The target is a bacterial glycosyl transferase family 28 C-terminal domain-containing protein.

Target sequence: MIFVTVGTHEQPFNRLLLEVDRLIETEKIKEEVYMQTGFSTYIPKFCAFSPLIPFAKFMEMINKARIIITHGGPGSIMPVLYQNKVPIVVPRQKKFREHVDDHQVTFCRHLEYKGRILAVYEIEELEQKIINYDSLITKMKSTLYYPEKEQYLASIINNLEKHINKLFFQKFSSL

Starting minibinder sequence: NEEEEKELIEYLKQILKKVREEGLSTASLIAMIWLTMEKFPDLEDLVDEFAEKLIEELDKHAEEN

The two are predicted to dock like this:
């Protein structure tokens, strides 16, 4: 099955939902699709959807799906990478009024360069990423292993704590 | 609004402490981010700044293997 998720950012992401729904209608996608639509205004016609899903269902969908198509939010991408899966990532773009800035594009380019994702910037490219998905990811699976060693996790959590303190300072101390 | 953003940052501090005390794993760090997103669905962008930092840290240690 294919799982599509657009996050919960308030601006619509209709560009992605419309194209996936069109690919179902035109039989370019023949497998089951489920869409998490967020605050988008387009209502899918050819697949099951929900605006919001609980964490347990989101993780179930990531585990079950052959292909995950997601917006460029790090919180949505991270669980997919942790499951050793290569998401198709369509970053939200300011020019389409999908986000206030292009930070998702910048982050998507970084992960693409690292070989972690299949990036789609022009929605017309999505079809070919879906159709050729299995062959495209064959080279990428060897680079997705994340060993879980306690010494690395201790370093990670310490650096996350430092980052939380920086976020607080940056957001609230310049007043 | 600024009050909700402060609540989110305090929530992240508290939940990170619990993850350290109760079972530090990549799975618990991912669960923490998703629980925070569920609690603050209108602040996804702020949670994503934290999630992006986690991905950067994981990538750093993956390269050191």
């Amino acid at each position: 099955m294919i799982f599509v998720t657009v996050g919960t950012h308030e601006q619509p992401f209709n560009r992605l939902l419309l194209e996936v729904d069109r690919l179902i209608e035109t039989e370019k996608i023949k497998e089951e699709v489920y869409m998490q639509t967020g605050f988008s205004t387009y209502i899918p016609k050819f697949c099951a959807f929900s605006p919001l899903i609980p964490f347990a269902k989101f993780m179930e969908m990531i585990n079950k799906a052959r292909i995950i198509i997601t917006h460029g939010g790090p919180g949505s991408i991270m669980p997919v990478l942790y499951q050793n899966k290569v998401p198709i990532v369509v970053p939200r773009q300011k020019k389409f009024r999908e986000h206030v800035d292009d930070h998702q594009v910048t982050f998507c380019r970084h992960l693409e360069y690292k070989g972690r994702i299949l990036a789609v910037y022009e929605i017309e490219e999505l079809e070919q990423k879906i159709i050729n998905y299995d062959s495209l990811i064959t080279k990428m699976k060897s680079t997705l292993y994340y060993p879980e060693k306690e010494q690395y996790l201790a370093s990670i959590i310490n650096n996350l704590e430092k980052h939380i303190n920086k976020l607080f300072f940056q957001k609230f101390s310049s007043l | 609004n600024e009050e909700e953003e402060k609540e989110l940052i305090e929530y992240l501090k508290q939940i990170l402490k619990k993850v350290r005390e109760e079972g530090l794993s990549t799975a618990s760090l991912i669960a923490m981010i998703w629980l925070t997103m569920e609690k603050f669905p209108d602040l996804e962008d702020l949670v994503d700044e934290f999630a992006e930092k986690l991905i950067e840290e994981l990538d750093k240690h993956a390269e050191e293997n």

All structures and binding outcomes here are computed by a model, not measured.

What does E44L/D48Y/E63Q do to the starting binder, the first template? Binder Glu44 hydrogen-bonds to the target backbone at Thr8 and His9, Asp48 does so at Gly75, and Glu63 forms a salt bridge with target Lys114.

Result: Predicted affinity decreases, so the template stays. Tyr48 lies against target Pro74, His103, Gln104 and Phe107, but this apparently fails to repay the lost backbone bonds and salt bridge.

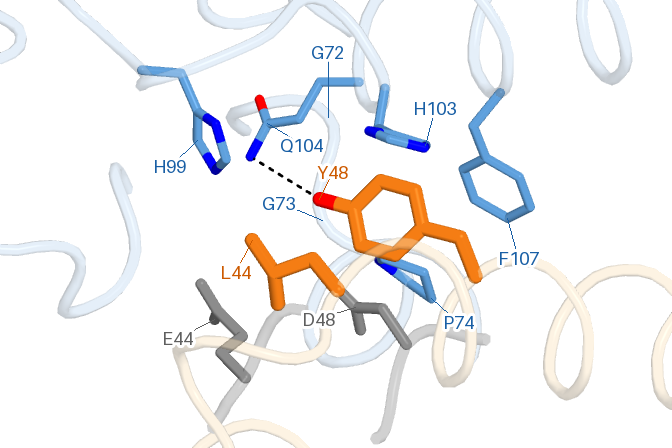
D48Y and E44L near target Pro74, His99, His103 and Phe107, with old side chains gray, new ones orange and target residues blue. Throughout, dashed lines are the polar contacts of just the one model drawn; the text goes by what most predictions agree on, which may be fewer bonds.

How does K6R/L29V/I30A fare? Binder Lys6 rests on target Phe168 and Phe172, Leu29 only grazes the target, and Ile30 meets target Met78, Pro79 and Tyr82.

Result: The candidate ranks worse and is dropped. Arg6 keeps only Phe172 and Ala30 only Met78, so reduced hydrophobic packing is a likely cause.

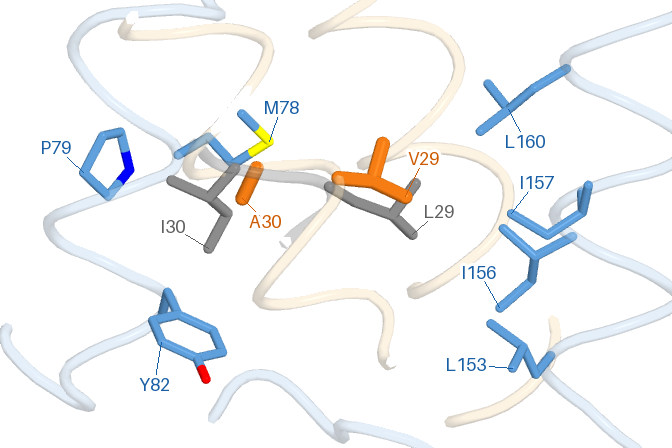
I30A and L29V near target Met78, Pro79, Tyr82 and Leu160.

What follows from E49L/E52M/E57K? Binder Glu49 skims target His163 and Leu167, while Glu52 hydrogen-bonds to target His103 and Glu57 to target Asn159.

Result: It ranks far worse, and the template stands. The model cannot place this binder reliably, so the new contacts are unknown. Lost hydrogen bonds or the shift in charge may contribute.

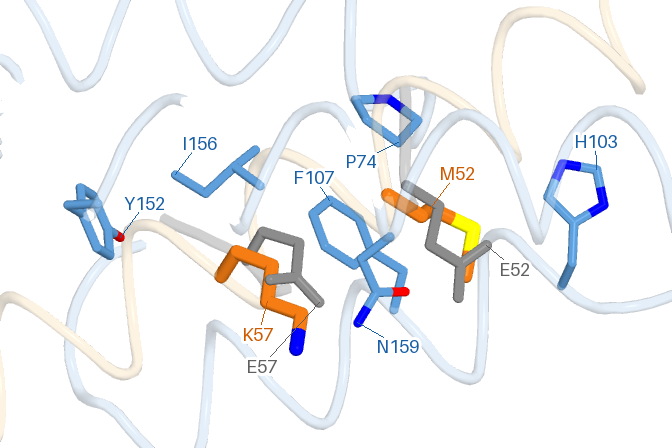
E57K and E52M with target His103, Phe107, Ile156 and Asn159.

What is the effect of W34I alone? Trp34, in the binder's second helix, sits against target Phe55, Phe58 and Gly75.

Result: Predicted affinity increases, and this becomes the template. Ile34 keeps Phe55 and reaches target Met59, Met78, Pro79 and Tyr82. The compact, branched side chain probably fits this hydrophobic patch better than a broad indole ring.

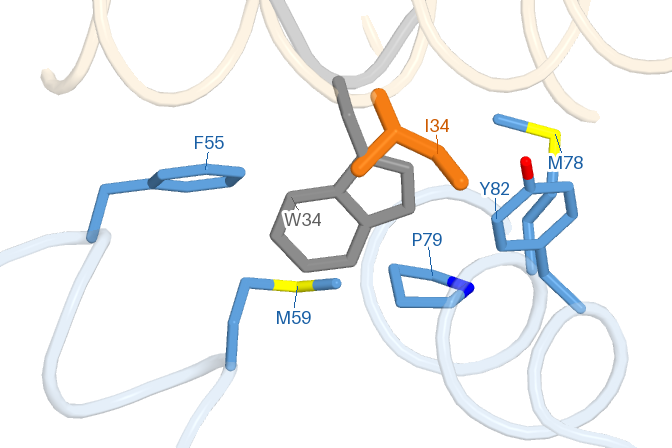
W34I, with the old binder overlaid on the new pose, among target Phe55, Met59, Met78, Pro79 and Tyr82.

How does E38K/K53Y/E63D compare with this template? Binder Glu38 touches target Phe55, Lys53 lies along target Leu160 and His163, and Glu63 pairs with target Lys114.

Result: The modelled interaction gets weaker, and the mutations are discarded. The mutated positions keep their partners and Tyr53 adds target Asn159, but binder Ile34 loses target Met59 and Met78, which suggests an indirect cost.

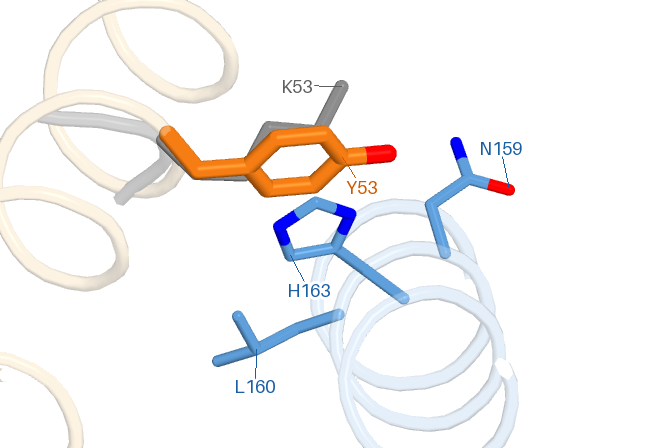
K53Y beside target Asn159, Leu160 and His163.

What happens with L16F/M37A/E64A? Binder Leu16 contacts target Leu160, Glu161 and Ile164, Met37 covers target Phe55, Gly75 and Pro79, and Glu64 brushes target Tyr152.

Result: The candidate is predicted to bind far more weakly and is set aside. Phe16 adds target Ile157, but neither alanine holds a contact, and binder Ile34 slips off target Met59 and Met78. Removing the methionine plausibly leaves that patch underfilled.

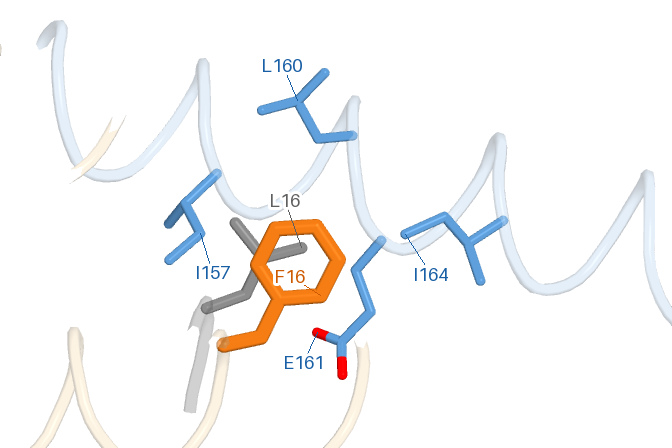
L16F among target Ile157, Leu160, Glu161 and Ile164.

Where does K6M/R20N/S25L rank? Binder Lys6 touches target Phe172, and Ser25 grazes target Leu153. Binder Arg20 lies on target Ile157, with a hydrogen bond to Asn158 and a salt bridge to Glu161.

Result: It ranks worse, leaving the template in place. Met6 gains target Phe168 and Leu25 meets target Glu148, but Asn20 retains only Ile157. Short, neutral asparagine probably cannot replace arginine's polar links.

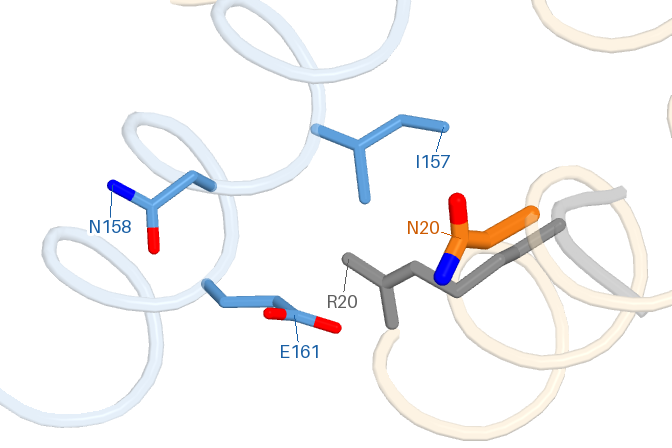
R20N beside target Ile157, Asn158 and Glu161.

What does K13R/T26Q/M32K do? Binder Lys13 leans on target Ile164, Thr26 touches target Tyr146 and Pro147, and Met32 has no lasting contact with the target.

Result: The modelled interaction gets stronger, and all three mutations join the template. Arg13 keeps Ile164 and hydrogen-bonds to target Asn165, Gln26 hydrogen-bonds to target Lys149 and Glu150, and Lys32 stays unengaged. The longer polar side chains at 13 and 26 may explain the gain, though neither is tested alone.

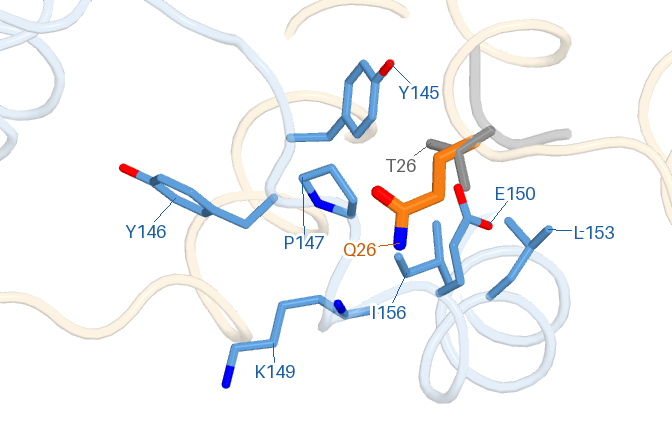
T26Q near target Tyr145, Lys149, Glu150 and Leu153.

How does A27S fare? Binder Ala27 rests against target Tyr145.

Result: Predicted affinity is essentially unchanged, and the template keeps alanine. Ser27 hydrogen-bonds to target Tyr82 instead, perhaps only offsetting the lost packing and the cost of taking a hydroxyl out of water.

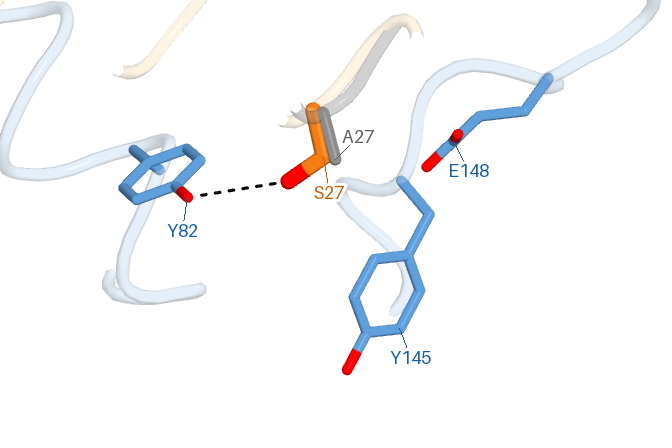
A27S near target Tyr82, Tyr145 and Glu148.

What comes of L24V/I33T/A51R? Binder Leu24 skims target Leu153, Ile33 touches target Met78, and Ala51 faces target Pro74 and Met78.

Result: The set is computed to be strongly unfavorable and is not kept. Val24 and Thr33 retain their partners and Arg51 adds target Gly75, while binder Met37 loses target Phe55 and Gly75. A long, charged arginine probably disturbs this nonpolar site, and threonine offers it less hydrophobic surface.

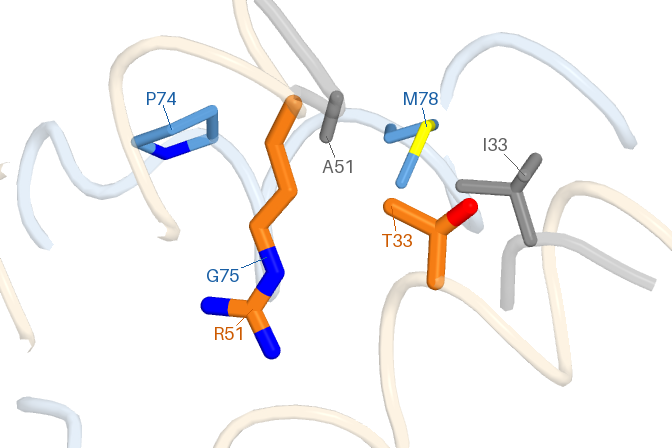
A51R and I33T beside target Pro74, Gly75 and Met78.

What is the effect of L58A? Leu58, in the binder's third helix, lies against target Leu144.

Result: Predicted affinity decreases sharply, so leucine stays. Ala58 only grazes target Tyr145 and Ile156, and binder Ala27 and Ala62 lose target Tyr145 and Tyr146, respectively. Leucine's bulk appears to hold this target loop against the binder.

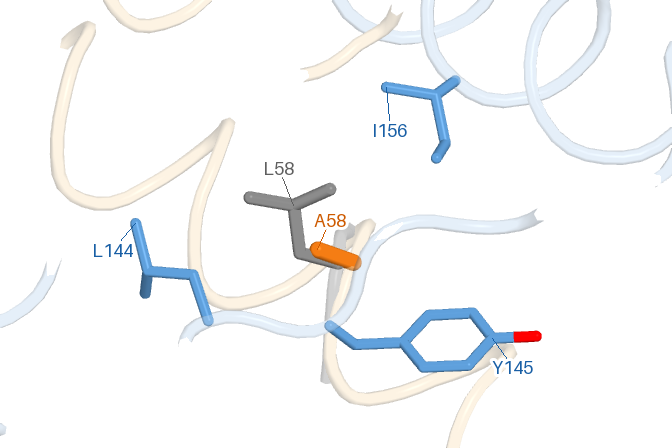
L58A near target Leu144, Tyr145 and Ile156.

How does I34M/L54H/A62M compare? Binder Ile34 occupies the patch around target Phe55, Met78 and Tyr82, Leu54 meets target Leu160, and Ala62 touches target Tyr146.

Result: This candidate ranks far worse and is dropped. Met34 shifts toward target Phe58 and Gly75, much as the original tryptophan sat, giving up Met59, Met78 and Tyr82. Met62 spreads over target Tyr145 to Pro147, and His54 puts a polar ring against target Met78 and Leu160. Either position 34 or 54 could account for the decline.

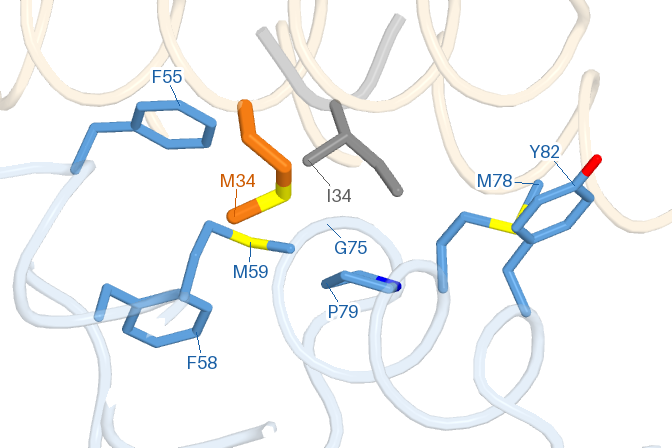
I34M among target Phe55, Phe58, Gly75, Met78 and Tyr82.

What does the charge reversal E2K do? Binder Glu2 rests on target Phe172.

Result: The ranking stays about level, and the template is retained. Lys2 keeps Phe172 and hydrogen-bonds to the backbone of target Lys171. At the edge of the interface, such a bond is probably worth little.

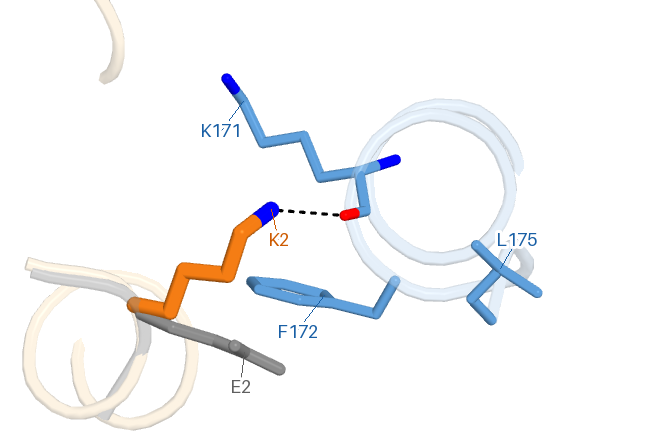
E2K beside target Lys171, Phe172 and Leu175.

What happens with E5K/E57Y/K60D? Binder Glu5 forms a salt bridge with target Lys171, Glu57 touches target Ile156 and hydrogen-bonds to target Asn159, and Lys60 brushes the same asparagine.

Result: The modelled interaction gets much weaker, so nothing is carried forward. Lys5 loses the salt bridge, Tyr57 adds target Leu160 but forfeits the hydrogen bond, and Asp60 holds no contact. The missing polar links are a plausible cause.

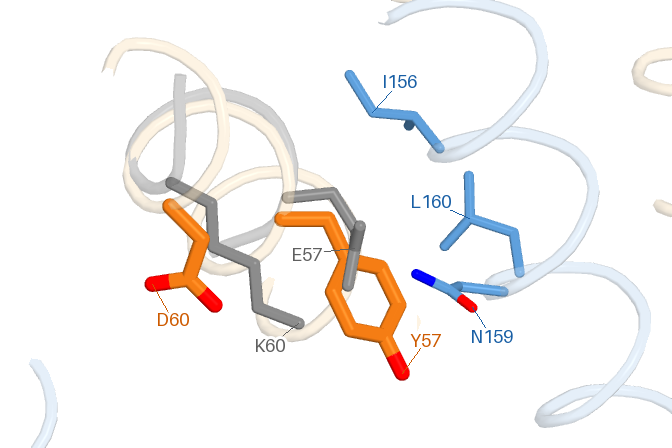
E57Y and K60D near target Ile156, Asn159 and Leu160.

Where does K6H rank? Binder Lys6 lies on target Phe172.

Result: It ranks about the same, and lysine stays. His6 touches target Phe168 as well as Phe172, but the added contact brings no evident benefit.

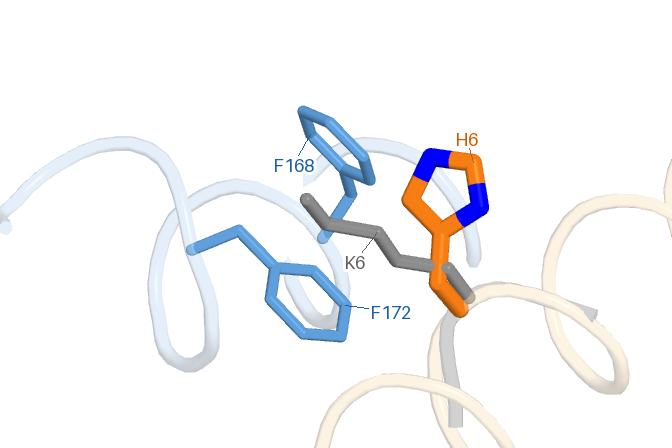
K6H beside target Phe168 and Phe172.

What follows from E44Q/A51I/H61F? Binder Glu44 hydrogen-bonds to target Thr8 and His9, and Ala51 faces target Pro74 and Met78. Binder His61 touches target Tyr152 and Ile156, its backbone bonding to target Lys149.

Result: The candidate is predicted to bind more tightly and becomes the template. Ile51 keeps Pro74 and Met78, and Phe61 lies on target Tyr152, Ser155 and Ile156. Gln44 loses its hydrogen bonds, so fuller hydrophobic packing may outweigh them, although no single mutation can be credited.

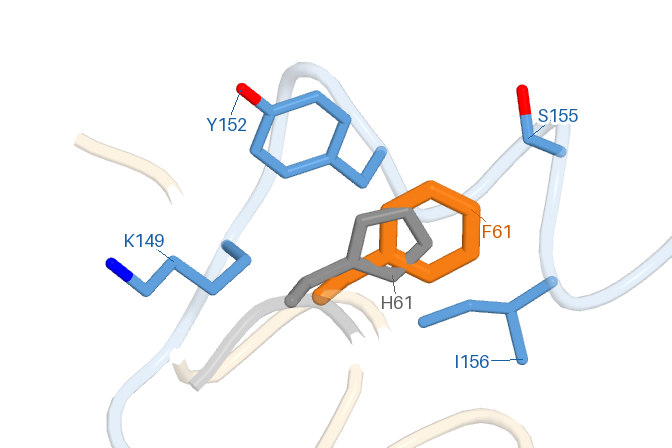
H61F near target Lys149, Tyr152, Ser155 and Ile156.

How does E5D/I30Y/E57Q fare? Binder Glu5 pairs with target Lys171, Ile30 sits on target Met78 and Tyr82, and Glu57 touches target Ile156 and hydrogen-bonds to target Asn159.

Result: Predicted affinity decreases greatly, and the template stands. The shorter Asp5 touches target Phe172 but loses the salt bridge, Tyr30 adds target Tyr145, and Gln57 preserves glutamate's contacts. The lost bridge, crowding at 30 or the missing charge at 57 could each matter.

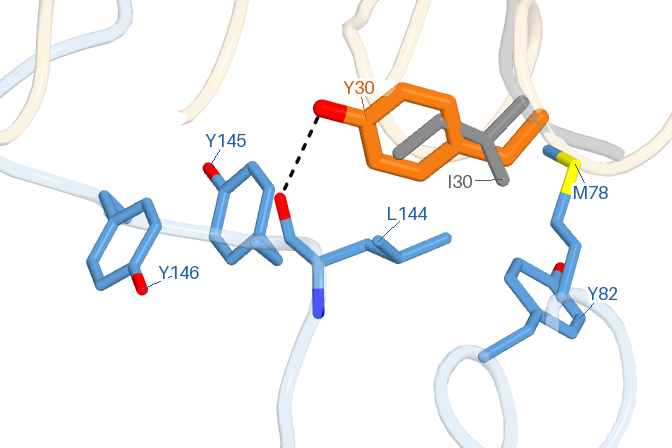
I30Y among target Met78, Tyr82 and Tyr145.

The best design overall carries K13R/T26Q/M32K/W34I/E44Q/A51I/H61F. It ranks far better than the start, and its interface is predicted with confidence.

Final sequence: NEEEEKELIEYLRQILKKVREEGLSQASLIAKIILTMEKFPDLQDLVDEFIEKLIEELDKFAEEN

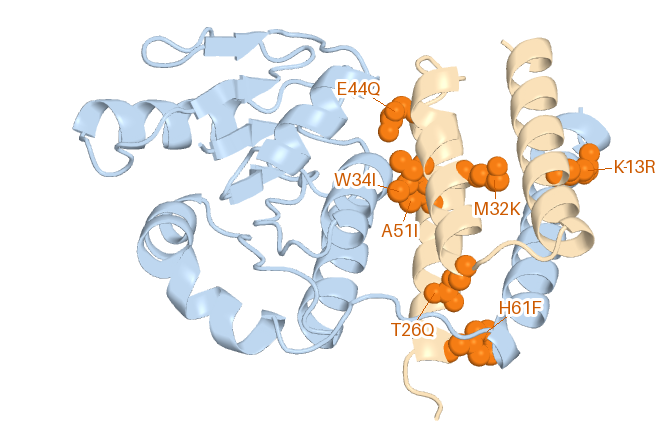
The final complex, with the target pale blue, the binder pale orange and side chains that differ from the start as orange spheres.

The predictions favor a binder that covers the target's hydrophobic surfaces with nonpolar side chains of suitable size. The clearest evidence is for binder Ile34, against target Phe55, Met78, Pro79 and Tyr82, and binder Leu58, against the target loop around Tyr146. Grouped mutations also support binder Ile30, Met37 and Ile51 around the Met78 patch, Leu54 on target Leu160, and Phe61 on target Tyr152 and Ile156.

Around this core, the predictions favor polar side chains long enough to reach their partners, again on grouped evidence. Binder Glu5 reaches target Lys171, Arg13 target Asn165, Arg20 target Asn158 and Glu161, Gln26 the target loop's backbone, Glu52 target His103, and Glu57 target Asn159. The single substitutions at binder positions 2, 6 and 27 make little difference.

The predictions disfavor tryptophan at binder position 34 and alanine at 58. Less certainly, they argue against alanine at 30 or 37, tyrosine at 30, charged or polar residues at 51 and 54, and replacing Glu5, Arg20 or Glu57.